Interviewer: The target is a DUF6884 domain-containing protein from an unclassified Fibrobacter.

Target sequence: MGRIIGLVACSKKKNPEAASDKDKAFPAQDMYKGNIFLKSREYAETNCDDWFILSGKYGLLEKNEEISYYNSYLKDKPAAARREWCTDVLRALEKKGFDLKEDFFIILGGFPYYEYLQKHLNGRVFKCYSGGIYLDTIKDEFFLWKMPQS

Starting binder: GRKEKIEAVKALVLTAKGIFNVADELKKSGSLSARIAVVMLWSTVEDITAEIVNLVGQVTGKHYNLLDDEDEEAEESLKAFMKDLREVLAQ

Predicted starting complex, target first:
């Protein structure tokens, strides 16, 4: 049993500076500006030993790898392309020395990212709404409620 | 009926609070196995929360679309759900 690894889905919403100058490169973690990405990054930084970005264009992406603006979204691809993307991500994880069965992976992203990937990894999927990413908000809400006195 | 659903929401919130308390205590260990167990407890709260969302929707007649990664509508739906949950729990 090795490590807890976060796999954070990218976002459609990109760095405005990257959108206005498409030849300029930015660290991958600074490219994505969607609220779900930002919350997922925060979760992974707090709770995982390391984390990586799931990019529709690049597959498994190092958080500090420099990339330029792009407009390619996994959810827009046909099922065969999404399965091939999954194979590429799994191969990249193995190349980095991770054990798909002995390491523990937390997939932080929507259905297109986890639908095939989760079948091959030891770990859990956390969806945006129901607990994992908004865990603190939901916890705070539940603990505001006090049982009525009899 | 409506009353039974409200009582079920209350029971599920109490259960979720209990699981959060267990997870908080277990988190103190810091061992790899304890950290994984905490993630699994959080996953259980995620399932309980999904059922709470379902029941609140049945009580209010609303559908809360909380799954869209990039959608401001998903954040608005979360706010609406939490407001409606407070109202259900107050009954």

All structures and outcomes here are computed predictions, not measurements.

The first variant changes binder glutamate 70 to leucine, at a loop position that only grazes target Lys12. What happens?

Designer: Predicted stability is essentially unchanged, so the starting binder remains the working design. Leu70 finds no lasting partner, which suggests that a hydrophobic side chain has little to gain here.

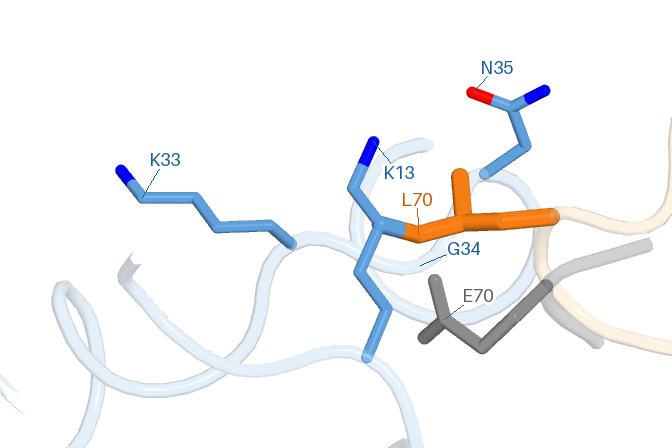
Glutamate 70 to leucine near target Lys13, Lys33, Gly34 and Asn35, with the old side chain gray, the new one orange and target residues blue. Throughout, dashed lines are the polar contacts of just the one model drawn; the text counts only contacts that most of the models share.

Interviewer: In the binder's second helix, Glu46 lies against target Phe126, Ser130 and Gly131 and hydrogen-bonds to the Lys127 backbone. What about glutamate 46 to glutamine?

Designer: That is predicted to stabilize the complex, and it enters the working design. Gln46 hydrogen-bonds to the backbones of target Val125 and Lys127 and touches Phe126 and Gly132. A neutral amide is probably easier to bury here than a charged carboxylate.

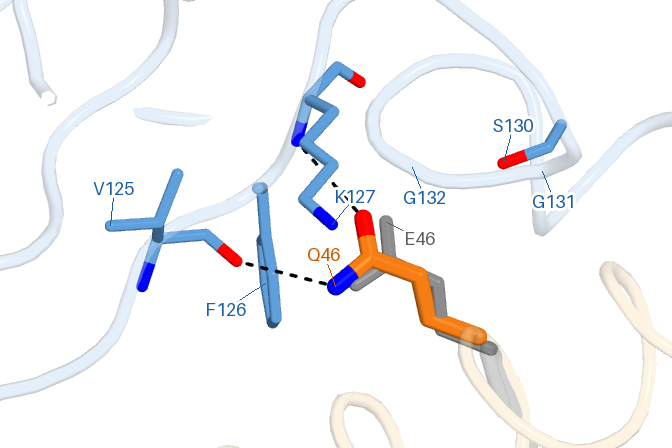
Glutamate 46 to glutamine beside target Val125, Phe126 and Lys127.

Interviewer: Next come asparagine 21 to aspartate and valine 39 to phenylalanine together. Binder Asn21 touches target Phe143, while Val39 nestles among target Phe104, Ile106, Arg124 and Phe126.

Designer: The pair is predicted to destabilize the complex and is dropped. Both positions keep their partners, and Phe39 also reaches target Tyr43. The ring may crowd its site, or the new charge may sit poorly against Phe143; this variant cannot separate the two.

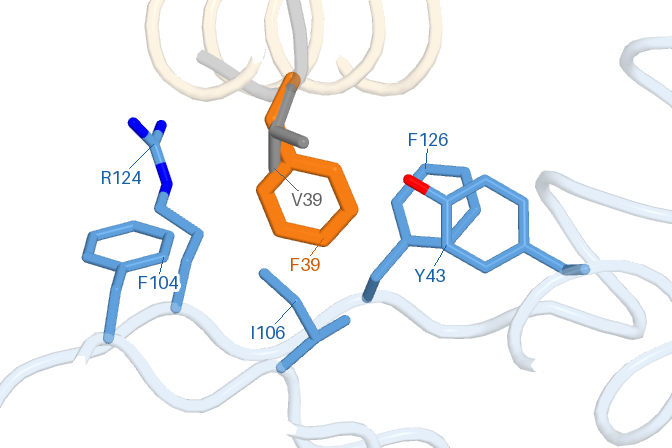
Valine 39 to phenylalanine among target Tyr43, Phe104, Ile106, Arg124 and Phe126.

Interviewer: How does leucine 32 to phenylalanine fare? This second-helix leucine rests on target Gly2 and Ile4.

Designer: Leucine stays, because the mutation is predicted to destabilize the complex. Phe32 keeps both contacts and adds target Arg3 and Phe104, so the contacts alone don't explain the loss.

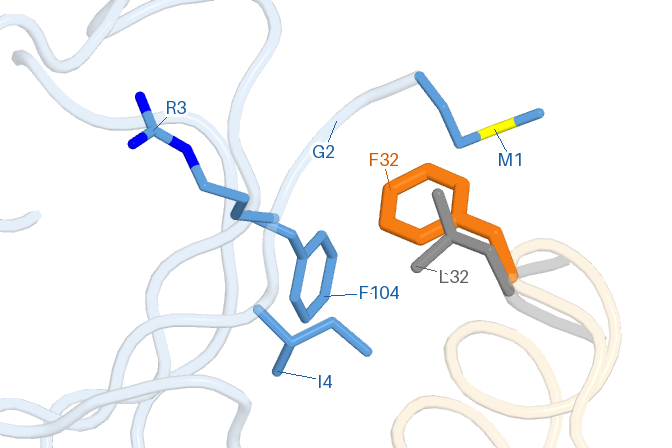
Leucine 32 to phenylalanine near target Gly2, Arg3, Ile4 and Phe104.

Interviewer: On the binder's first helix, Ala16 sits against target Phe142. What does alanine 16 to glutamate do?

Designer: It is predicted to destabilize the complex and is set aside. Glu16 still meets Phe142, while binder Asn21 loses target Phe143. Pressing a carboxylate against a hydrophobic ring likely strips away water without supplying a compensating partner.

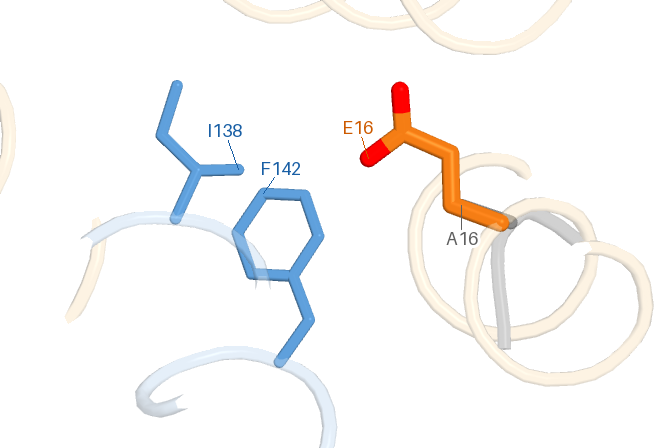
Alanine 16 to glutamate beside target Ile138 and Phe142.

Interviewer: And valine 45 to alanine? In the working design, this second-helix valine touches target Leu135.

Designer: The prediction is a destabilized complex, so valine remains. Ala45 hardly reaches Leu135, and binder Gln46 loses its hydrogen bond to target Val125. A methyl group seems too small to fill the space.

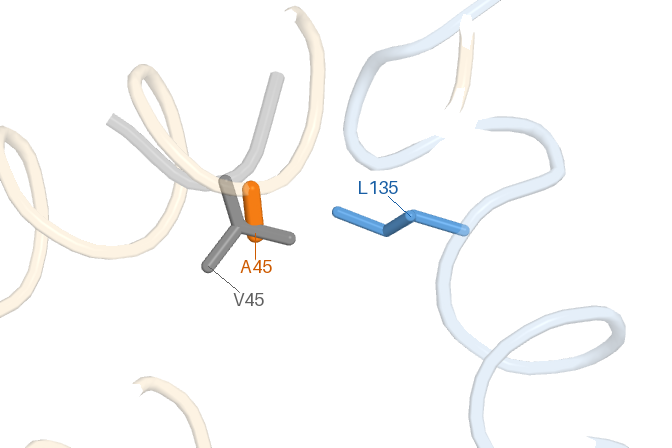
Valine 45 to alanine next to target Leu135.

Interviewer: At that same spot by target Leu135, what about valine 45 to phenylalanine?

Designer: It is predicted to destabilize the complex severely, and valine again stays. Phe45 reaches target Leu135, Lys139 and Phe142, but binder Phe20 loses Phe142 and binder Asp24 loses its salt bridge to Lys139. The ring apparently intrudes on surface that the first helix already uses.

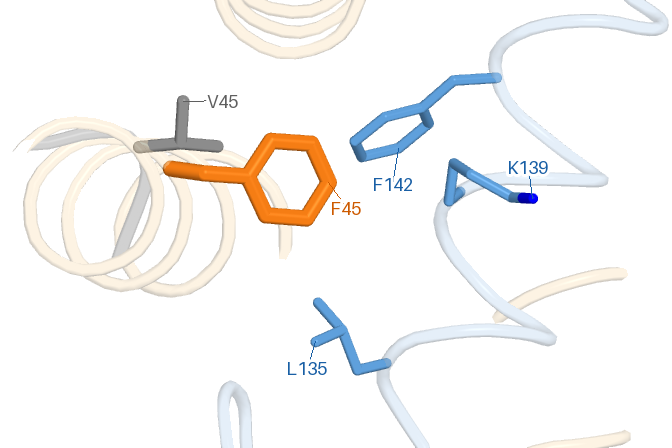
Valine 45 to phenylalanine among target Leu135, Lys139 and Phe142.

Interviewer: Another variant combines glutamate 70 to aspartate with methionine 82 to glutamate. Binder Glu70 now forms a salt bridge with target Lys75, and Met82, on the third helix, contacts target Thr137, Ile138 and Glu141.

Designer: Together they are predicted to destabilize the complex, and neither is kept. The shorter Asp70 has no steady partner, and Glu82 puts its negative charge beside target Glu141. The lost salt bridge, the repulsion or both could be responsible.

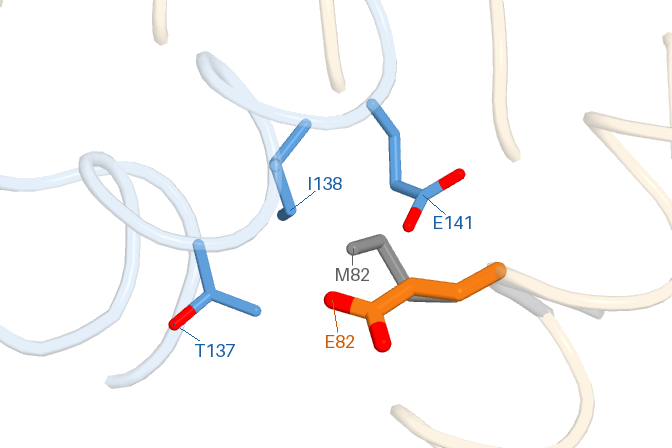
Methionine 82 to glutamate near target Thr137, Ile138 and Glu141.

Interviewer: What about methionine 40 to glutamate with aspartate 68 to isoleucine? Binder Met40, on the second helix, leans on target Arg124, and Asp68, in the loop, just brushes target Cys128.

Designer: This variant is predicted to stabilize the complex and becomes the working design. Glu40 stays against Arg124 and adds a salt bridge to it, while Ile68 only skims target Ile36. The charge pair is the likelier explanation, though neither mutation appears alone.

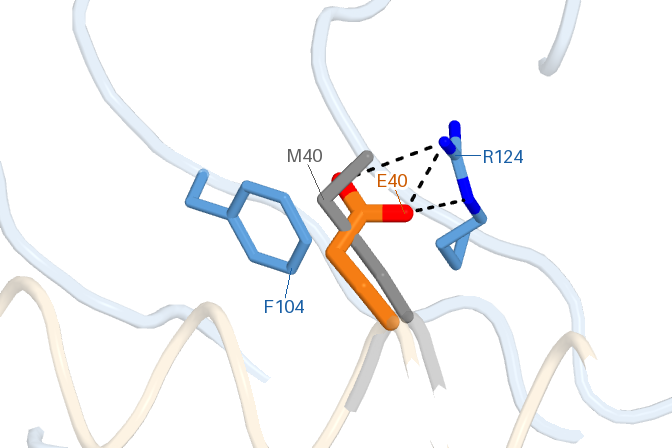
Methionine 40 to glutamate beside target Phe104 and Arg124.

Interviewer: Binder Gln46 touches target Phe126 and hydrogen-bonds to the backbone on either side of it. What happens with glutamine 46 to methionine?

Designer: Predicted stability holds about level, and glutamine stays. Met46 gives up those hydrogen bonds and lies against target Phe126, Ser130 and Gly131. Since both neutral residues do similarly well, the earlier gain may owe more to removing the charge than to hydrogen bonding.

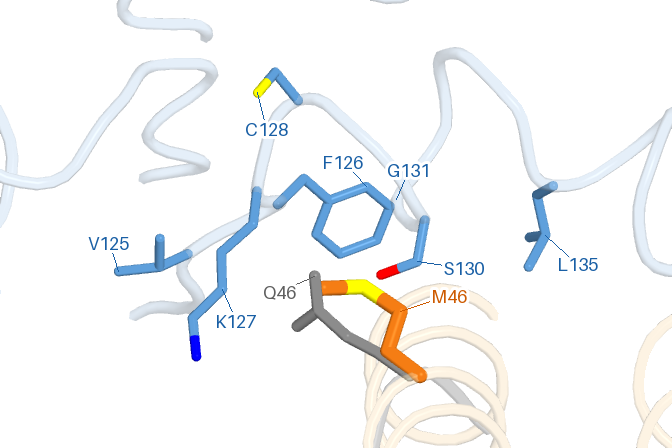
Glutamine 46 to methionine near target Phe126, Lys127, Ser130 and Gly131.

Interviewer: One helical turn away, binder Ser43 touches target Arg124. How about serine 43 to lysine?

Designer: That is predicted to destabilize the complex, so serine is retained. Lys43 contacts target Phe126 instead, and binder Gln46 loses its bond to target Val125. Perhaps the long, positive side chain avoids the arginine and disturbs its own neighbor.

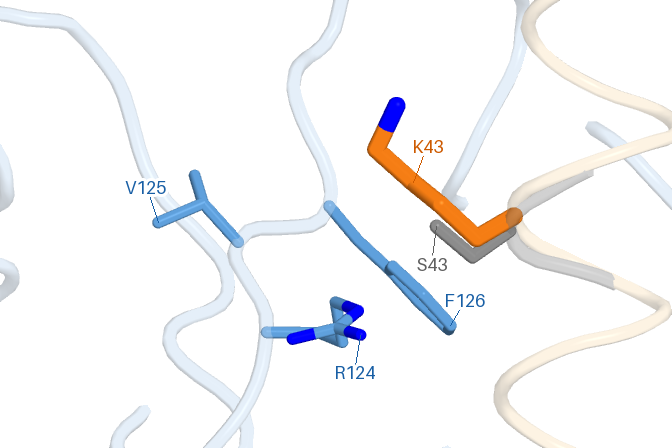
Serine 43 to lysine beside target Arg124, Val125 and Phe126.

Interviewer: Then there is methionine 82 to leucine. The methionine currently contacts target Thr137 and Glu141.

Designer: Leucine is predicted to stabilize the complex and is carried forward. It keeps only the Glu141 contact, so the contacts don't account for the gain. A less flexible hydrophobic side chain may cost less to hold in place.

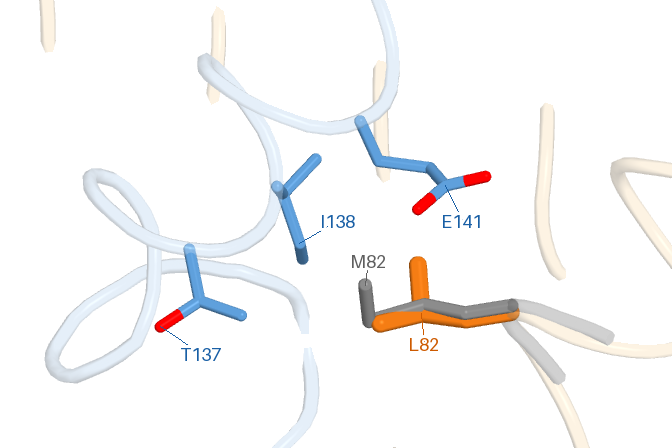
Methionine 82 to leucine near target Thr137, Ile138 and Glu141.

Interviewer: In the binder's loop, Leu66 rests on target Tyr129. Does leucine 66 to isoleucine matter?

Designer: The complex is predicted to be about as stable as before, and leucine stays. Ile66 keeps Tyr129 and adds target Ser130. Either isomer seems able to cover the tyrosine.

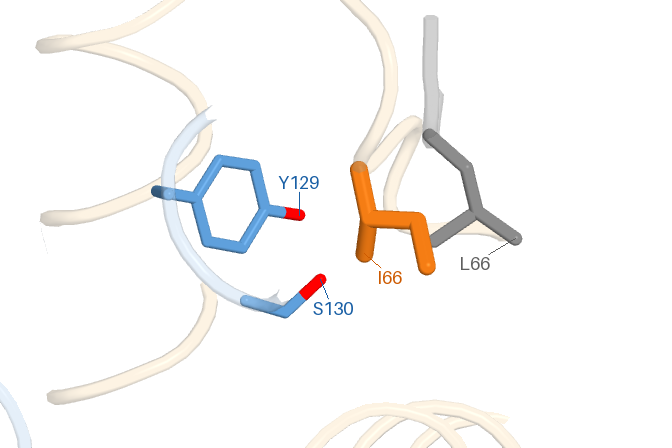
Leucine 66 to isoleucine beside target Tyr129 and Ser130.

Interviewer: What of aspartate 69 to leucine with leucine 78 to methionine? Binder Asp69, in the loop, has only glancing contact with target Ile36, Gly110, Pro112 and Cys128. Leu78, on the binder's third helix, meets target Tyr134 and Ile138.

Designer: The combination is predicted to destabilize the complex and is discarded. Leu69 settles against target Gly110, and Met78 keeps the same partners. Nothing in those contacts explains the loss or singles out either mutation.

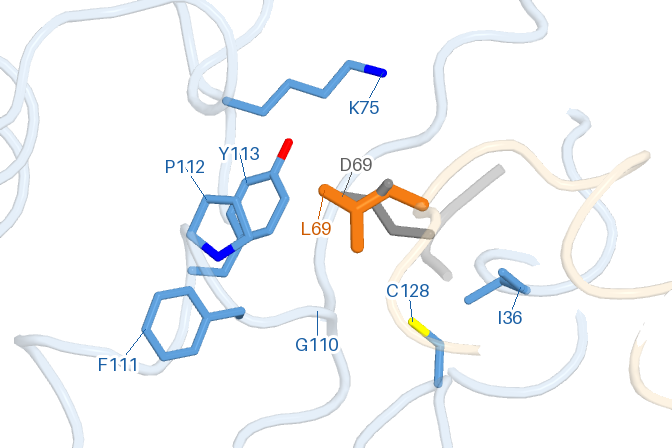
Aspartate 69 to leucine near target Ile36, Gly110, Pro112 and Cys128.

Interviewer: And lysine 17 to glutamine? This first-helix lysine lies along target Phe142 and Phe143.

Designer: No real change in stability is predicted, so lysine remains. Gln17 keeps Phe143 and hydrogen-bonds to the backbones of target Phe142 and Trp145, while binder Leu14 loses Trp145. The new bonds may simply offset the lost packing.

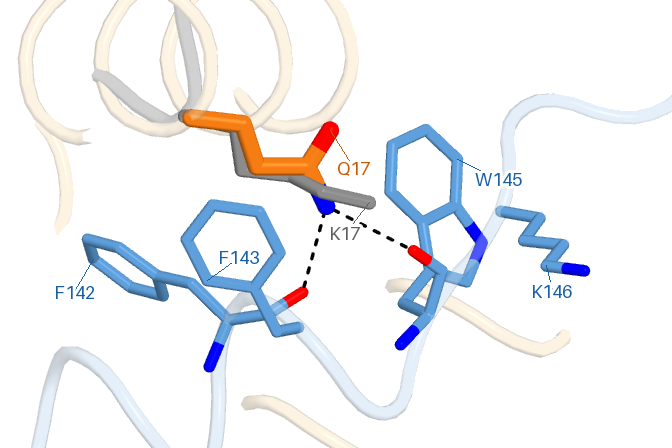
Lysine 17 to glutamine beside target Phe142, Phe143 and Trp145.

Interviewer: Binder Thr49, on the second helix, touches target Ile138. What does threonine 49 to tryptophan do?

Designer: It is predicted to destabilize the complex and is not kept. Trp49 spreads across target Ser130, Gly131, Ile138 and Phe142 and bonds to the Ser130 backbone. However, binder Glu75, Leu78 and Leu85 lose interactions with target Asn35, Ile138 and Phe142, respectively. The bulky ring probably displaces the third helix.

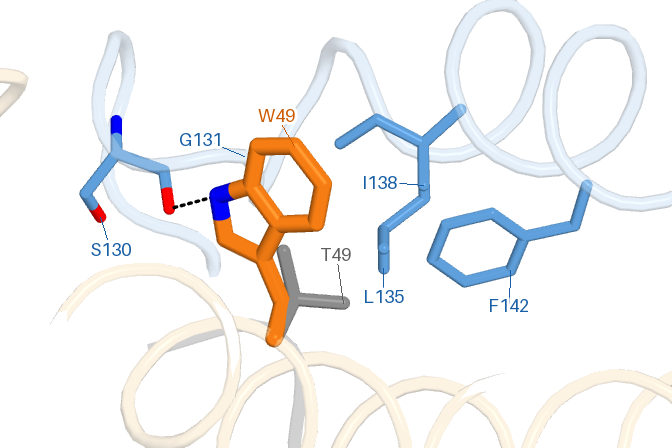
Threonine 49 to tryptophan among target Ser130, Gly131, Ile138 and Phe142.

Interviewer: Which design comes out best overall?

Designer: The one carrying glutamate 46 to glutamine, methionine 40 to glutamate, aspartate 68 to isoleucine and methionine 82 to leucine. Together they are predicted to stabilize the complex greatly relative to the start, and the interface is modelled with confidence.

Final binder: GRKEKIEAVKALVLTAKGIFNVADELKKSGSLSARIAVVELWSTVQDITAEIVNLVGQVTGKHYNLLIDEDEEAEESLKAFLKDLREVLAQ

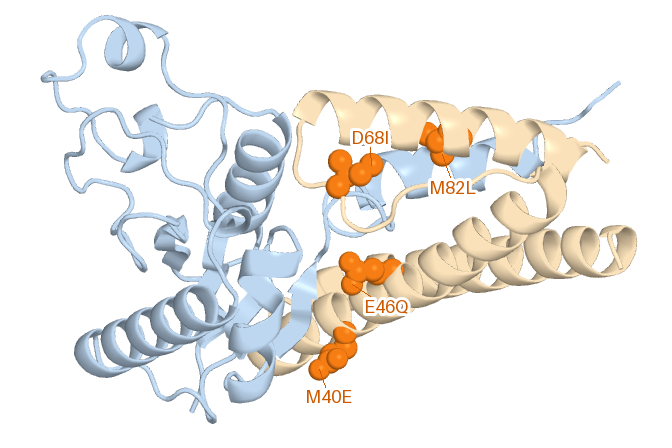
The whole final complex, with the target pale blue, the binder pale orange and side chains that differ from the start as orange spheres.

Interviewer: What does this target want from a binder?

Designer: The predictions favor snug, largely hydrophobic packing on two patches. Binder Val13, Ala16, Phe20, Ile52, Leu85 and Leu89 cover the target's helical Phe142, Phe143 and Trp145. Binder Leu32, Ile36, Val39 and Trp42 cover its strand residues Ile4, Phe104, Ile106 and Phe126.

Around these, they favor matched charges: binder Asp24, Arg35, Glu40, Glu70 and Arg86 pair with target Lys139, Asp49, Arg124, Lys75 and Glu141, respectively. They also prefer neutral glutamine or methionine at binder position 46, leucine at 82 and medium-sized valine at 45.

They disfavor glutamate at binder position 16, lysine at 43 and large aromatic rings at 32, 45 and 49. Phenylalanine at 39 and glutamate at 82 are suspect too, though each appears only with another mutation. On this target, a bigger side chain often touches more residues while lowering predicted stability.